# Fitting a nanobody to a UPF0235 protein

An arginine on one of the target's helices sits where the starting nanobody's CDR3 lands, offering both a positive charge and a long stem to pack against. The target is the UPF0235 protein GX455_09535 from Phycisphaerae. All structures and binding changes here are computed by a predictive model, not measured.

Target sequence: MIRSGSEQSDSPALLTVKVVPGSSRTQVAGKLGDMIKIKIAAPPEKGKANECLIDFLSETLGCRRHDIQLVRGQSQPVKQLQIAGLSLETIRQRLGLPNAD

Starting nanobody: QVQLQESGGGLVQPGGSLRLSCAASGSISSANGMGWYRQAPGKQREPVAISVKFAGTNYAEPVKGRFTISRDNAQNKVYLQMNSLKPEDTAVYYCWLFFRSSGGDSWGQGTQVTVSS

A model of the two together, with the target as the first chain:
Amino acid sequence: MIRSGSEQSDSPALLTVKVVPGSSRTQVAGKLGDMIKIKIAAPPEKGKANECLIDFLSETLGCRRHDIQLVRGQSQPVKQLQIAGLSLETIRQRLGLPNAD
Amino acid sequence: QVQLQESGGGLVQPGGSLRLSCAASGSISSANGMGWYRQAPGKQREPVAISVKFAGTNYAEPVKGRFTISRDNAQNKVYLQMNSLKPEDTAVYYCWLFFRSSGGDSWGQGTQVTVSS
Repeated sequence: MIRSGSEQSDSPALLTVKVVPGSSRTQVAGKLGDMIKIKIAAPPEKGKANECLIDFLSETLGCRRHDIQLVRGQSQPVKQLQIAGLSLETIRQRLGLPNAD
Repeated sequence: QVQLQESGGGLVQPGGSLRLSCAASGSISSANGMGWYRQAPGKQREPVAISVKFAGTNYAEPVKGRFTISRDNAQNKVYLQMNSLKPEDTAVYYCWLFFRSSGGDSWGQGTQVTVSS
């Protein structure tokens, strides 16, 4: 059975990211398996990296901050986020990443 | 909705150069993302050069060092300078813009690039 490469869904897309510290600017740094590496230019203080990540994704993807929910990994470098209103294919496209494997 | 039209494609020999141009029907200064994609026969459309506001410019590995994306906000144009062209670069090239404020992507119709002896 051939499935569509993208999905229009009421369900939020689930995005797994690996946060990589130590950059002078926040940017997409590529893929690591199914994860997306994102460099974060934020202080190490609790919550600042997460706030920066959500701001970056909102601006880059063109969705509201309210559409992005950090659902796992609040205190860990590997985080899971739900993003309402966008398919995972569209998210990867707007992040400049290759098509899904 | 901004309309995009590519130009500058054509037939070129290996090792040659082309500069693709993408004319936008409106201002591009507020674009959140800009880029070039390509689609070779029998393959999926793939990113070539993508520049995202506050995230930098990323090039596909096969084109790093050979291709350069740029823009001219005054003329509302996006460019792709393609140097040292190889037969593997043969594809239809598409201009892409994304505006957060309008909530959507704009795509051009494509321009054919053919690299052949």

Numbering runs sequentially along each chain, without an antibody scheme. The arginine is target R94, which forms a salt bridge with binder D105 and lies against binder W96 and F98. Nearby, binder Y37 and W107 rest on target Q93, while binder R100 pairs with target E59. Every substitution is in the binder, and each candidate is built on and compared with the running best.

## CDR3 beside the target's arginine

What happens to binding if we go with D105S? Predicted binding improves greatly, and this becomes the running best. The CDR3 aspartate's salt bridge to target R94 is gone, and the serine hydrogen-bonds to target E7 through both backbone and side chain. The pose shifts, bringing binder P47 onto target A100 and binder I50 onto target P98. A neutral hydroxyl can probably approach the glutamate where a like charge could not.

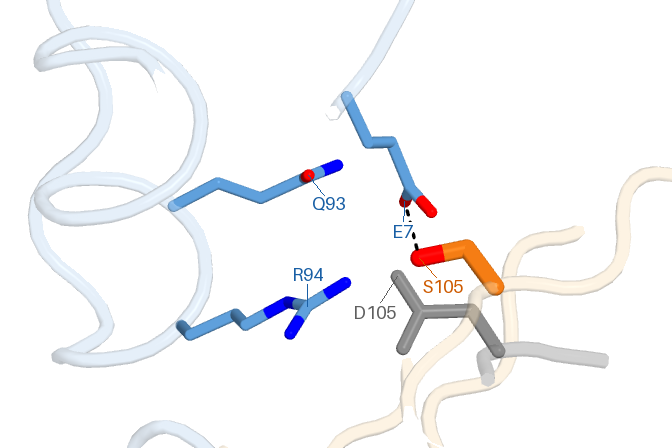
D105S near target E7, Q93 and R94, with the old side chain gray, the new one orange and target residues blue. In every panel, a dashed line is a polar contact in that particular model; some don't hold up in repeat predictions, and the text doesn't count them.

## CDR2 and the neighboring loops

If only improvements are worth keeping, does T57A qualify? It doesn't; predicted binding drops sharply. Neither side chain at this CDR2 position steadily touches the target, yet binder V52 loses target R94 and binder P47 loses target A100. The effect seems indirect, and the contacts do not reveal its cause.

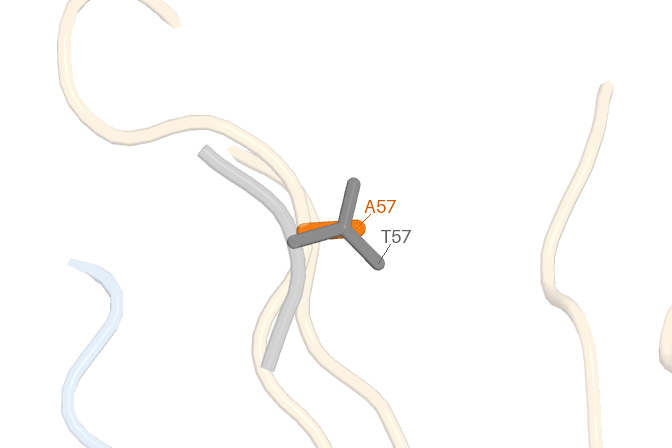
T57A, with no target residue close enough to be drawn.

Does S30G+V52L+G104R impair binding? Yes, severely in the prediction. Position 30 in CDR1 stays clear of the target. In CDR2, leucine trades valine's contacts with target R94 and G96 for target L95, while the new CDR3 arginine hydrogen-bonds to the backbone of target R3. The pose moves, and binder Y37 loses its hydrogen bond to target Q93. No single substitution can be blamed from this result.

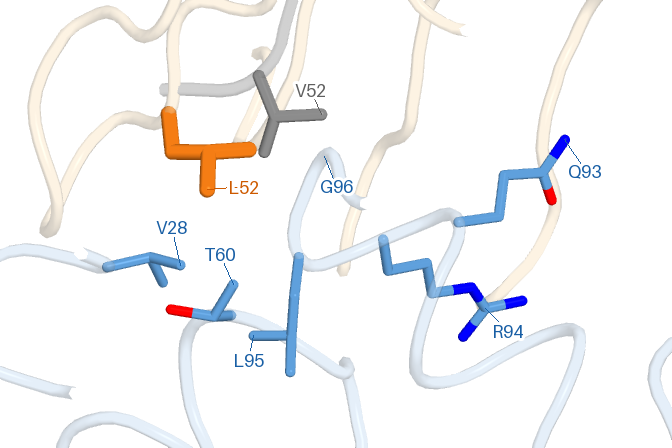
V52L among target V28, T60 and Q93 through G96.

Would you expect I50Q+A55W+S105K to help the binder engage? No, it is predicted to hinder engagement badly, and the model finds no convincing arrangement. In CDR2, I50 had rested on target G96 and P98, and A55 on target V28. A polar group at the first, bulk at the second, or a long lysine replacing the serine beside target E7 could each be responsible.

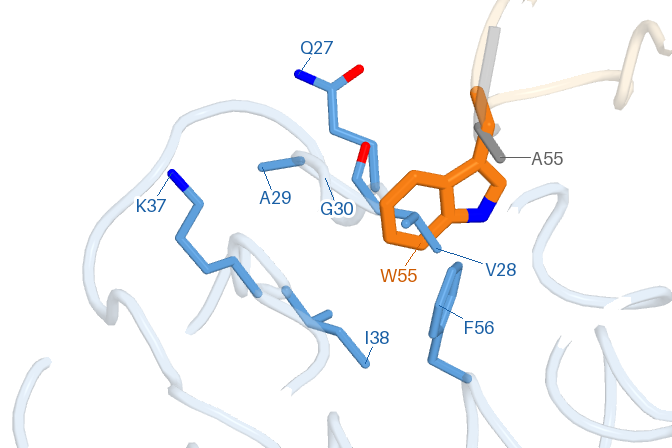
A55W laid onto the earlier pose, near target Q27 through G30, K37, I38 and F56.

Good or bad for binding: V52L alone? Very bad, by the prediction. Valine fits against target R94 and G96, and with leucine the complex has no reliable placement. Both are hydrophobic, so size or branching is the likely difficulty in these surroundings.

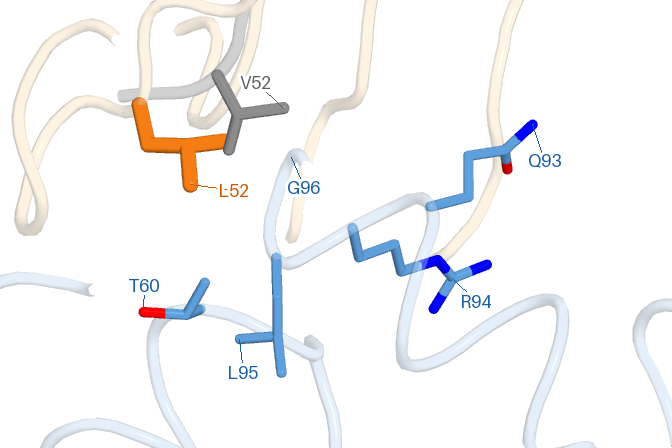
V52L beside target T60 and Q93 through G96.

Does V52L+G103N+S105M enhance binding? No, computed binding falls steeply, again without a dependable pose. The leucine may be enough to explain that. The candidate also alters CDR3 G103, whose backbone bonded to target R94, and removes the hydroxyl that served target E7.

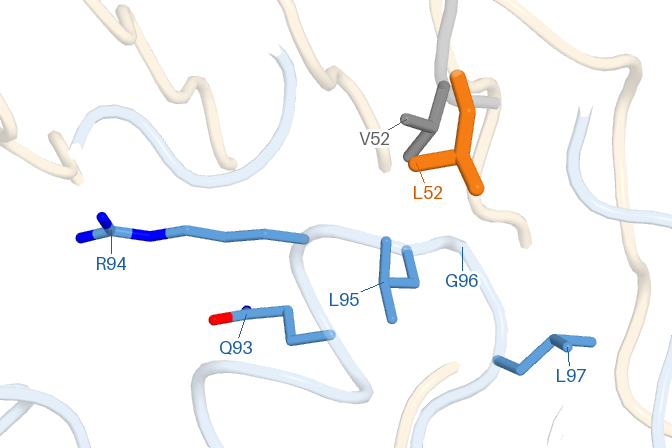
V52L laid onto the earlier pose, beside target Q93 through L97.

## The CDR3 serine

What happens with S105A? Predicted binding gets weaker. Alanine keeps the backbone hydrogen bond to target E7 but cannot make the side-chain one, and binder P47 slips off target A100. This suggests that the hydroxyl itself contributes, beyond the removal of the original negative charge.

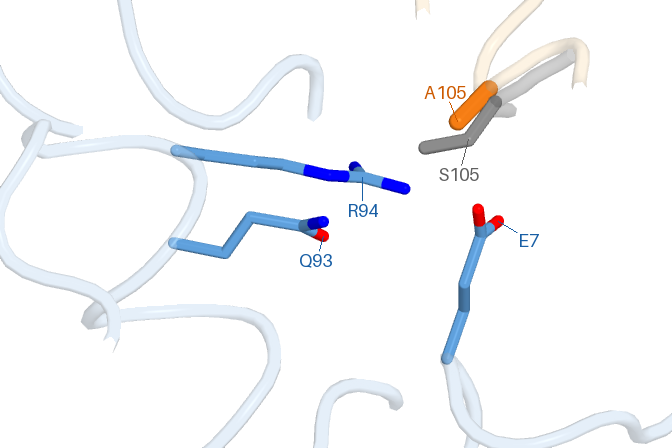
S105A near target E7, Q93 and R94.

## Between the target's helices

Does I50V+V52L+G104R earn a place on a tight budget? It does; predicted binding goes up, and all three substitutions enter the running best. V50 keeps target G96 but releases P98. L52 leaves target R94 and G96 to bridge target T60 and L95, while R104 only grazes the target. In the shifted pose, binder N32 and Y37 bond to the backbones of target E59 and Q93, respectively, though binder F54 and A55 leave target V28.

The earlier S30G+V52L+G104R shares two of these substitutions and fared far worse. A smaller residue at 50 may let the leucine settle, but I50V is never tested alone.

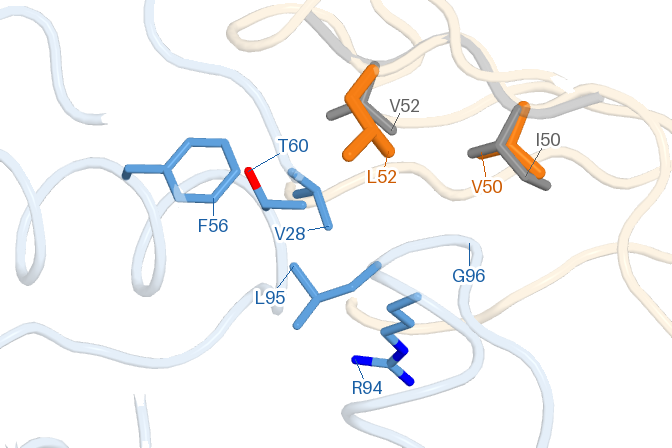
V52L and I50V, with the old binder laid onto the new pose, near target V28, F56, T60 and R94 through G96.

## The CDR2 edge and the CDR3 loop

Does G56T+T57G+R104N impair binding? No, predicted binding is about the same, and the running best stays. Binder G56 only brushed target R25, whereas threonine packs against it and forms a backbone bond with target T26. Positions 57 and 104 have little contact before or after. Binder N58 loses its hydrogen bond to target Q27, so gains and losses may cancel.

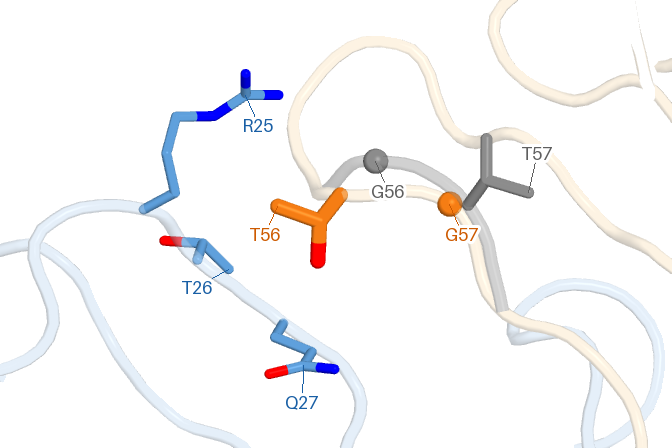
G56T and T57G beside target R25, T26 and Q27.

Should R100Y+R104D+S105N help engagement? No, the prediction is much worse, with no trustworthy pose. Binder R100 had formed a salt bridge with target E59 and hydrogen bonds to target S58 and C63, a network that tyrosine cannot reproduce. Positions 104 and 105 make only glancing contact in the running best, so the loss of R100 is the leading suspect.

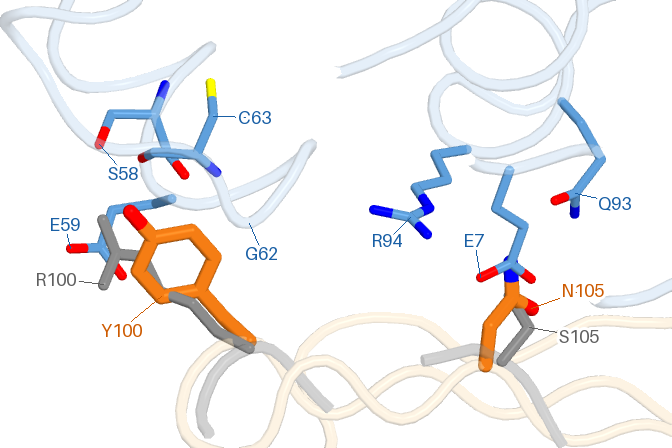
R100Y and S105N laid onto the earlier pose, near target E7, S58, E59, G62, C63, Q93 and R94.

Is S30G+F54L+G103E good or bad for binding? Good, according to the model, and all three are carried forward. Position 30 still has no steady contact. In CDR2, leucine covers target F56 and E59 as phenylalanine did, so an aromatic ring seems unnecessary. The backbone at 103 switches its hydrogen bond from target R94 to Q8. These contacts do not show which change brings the gain.

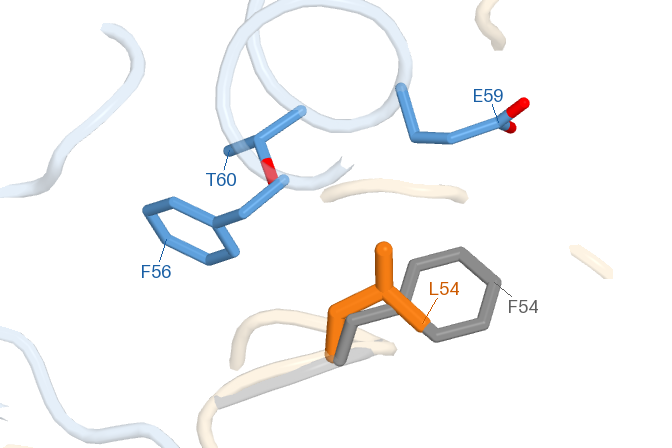
F54L against target F56, E59 and T60.

## Position 52 and the CDR3 core

Does L52K enhance binding? No, it greatly reduces predicted binding. Lysine retains leucine's contacts with target T60 and L95 and adds V28, while binder N32 and R100 gain contacts too. The likely cost is placing a charge among largely nonpolar groups with no acidic partner. More contact need not mean a better interface.

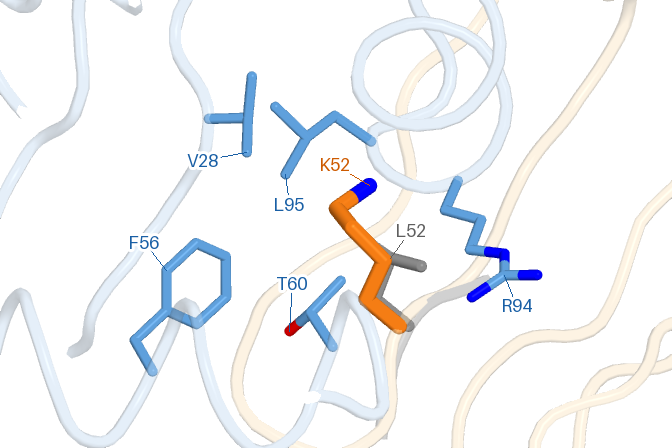
L52K among target V28, F56, T60, R94 and L95.

What if we go with L52Q+F98W+R104K? Binding is predicted to be far weaker. Glutamine keeps target T60 but replaces packing on target L95 with hydrogen bonds to the backbone of target R94 and L95. Tryptophan touches target L61, G62 and R94 just as phenylalanine did, and position 104 stays peripheral. Binder Y37, A55 and N58 each lose an interaction, perhaps because added polarity or bulk disturbs the fit.

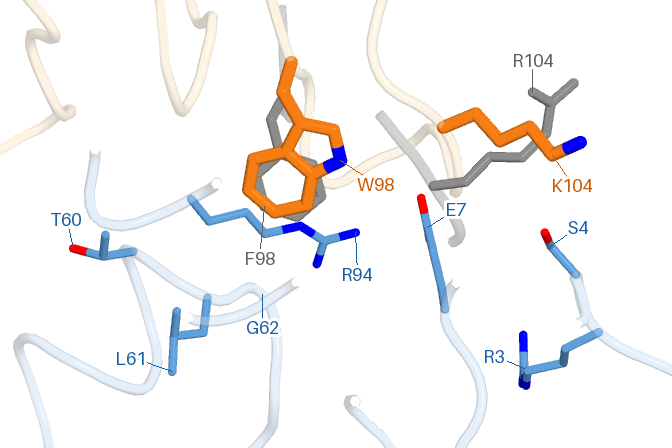
F98W and R104K near target R3, S4, E7, T60 through G62 and R94.

Does L52I+R100P+S105G qualify as an improvement? It doesn't; predicted binding plunges and the pose becomes uncertain. Isoleucine changes the branching against target T60 and L95, proline removes the charge facing target E59, and glycine drops the hydroxyl that again bonds to target E7 in the running best. Their separate effects are unknown.

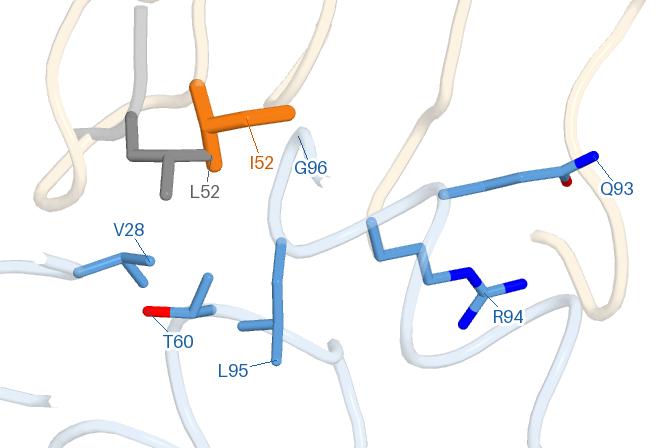
L52I near target V28, T60 and Q93 through G96.

Is binding impaired by F98G+R100H+S105T? Yes, heavily in the model, which settles on no credible complex. Glycine removes the ring lying on target L61, G62 and R94, and histidine lacks arginine's reach and dependable charge toward target E59. Threonine retains a hydroxyl, and this combination cannot tell us whether it would serve alone.

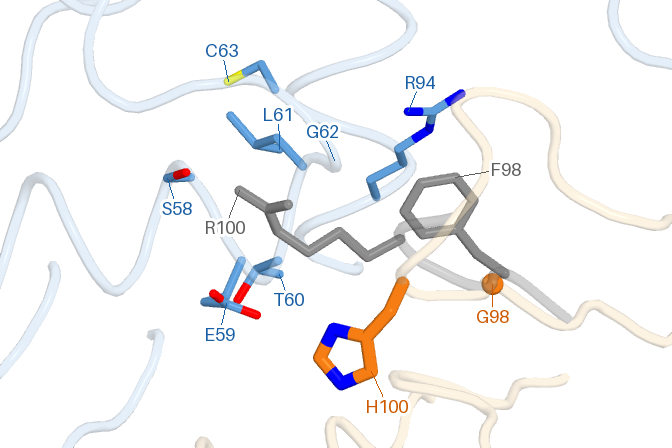
R100H and F98G laid onto the earlier pose, near target S58 through C63 and R94.

Would you expect N58W+F98K+E103N to aid engagement? No, it is expected to hinder it greatly, and no pose is well supported. Binder N58 had hydrogen-bonded to the backbone of target V28, and binder E103's backbone to target Q8. Lysine at 98 also swaps a packing ring for a positive charge beside target R94, a plausible source of repulsion.

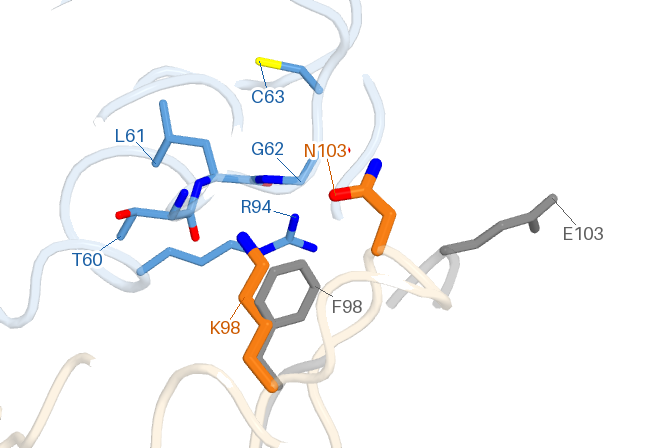
F98K and E103N laid onto the earlier pose, near target T60 through C63 and R94.

## What this target wants

The overall best carries S30G+I50V+V52L+F54L+G103E+G104R+D105S. It is predicted to bind far better than the start, with a confidently modelled interface.

Final nanobody: QVQLQESGGGLVQPGGSLRLSCAASGSISGANGMGWYRQAPGKQREPVAVSLKLAGTNYAEPVKGRFTISRDNAQNKVYLQMNSLKPEDTAVYYCWLFFRSSERSSWGQGTQVTVSS

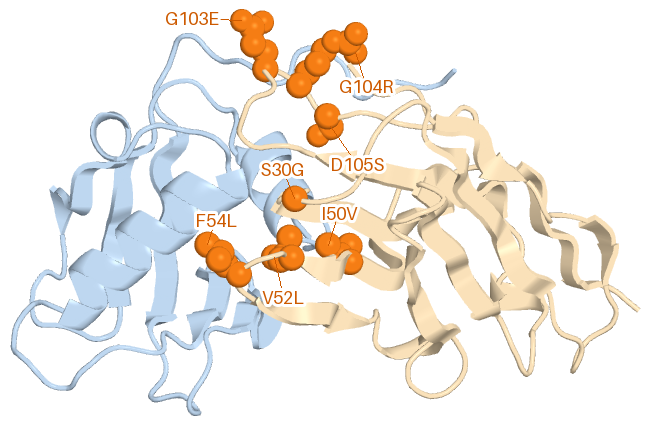
The final complex, with the target pale blue, the binder pale orange and side chains that differ from the start as orange spheres.

The predictions favor a hydrophobic CDR2 face: V50 on target G96, L52 across target T60 and L95, and L54 on target F56 and E59. Leucine at 52 helps only in designs that also carry valine at 50. Binder Y37, W96 and W107 supply aromatic packing around target Q93, and binder P47 covers target G96 through P98.

In CDR3, they favor serine at 105 for target E7, over aspartate or alanine. They also support keeping F98 against target L61, G62 and R94, and R100 paired with target E59, although these two were replaced only in combinations.

The changes to avoid are lysine at 52, leucine there without adjusting its surroundings, and alanine at 57, which is costly in the model despite making no steady contact with the target.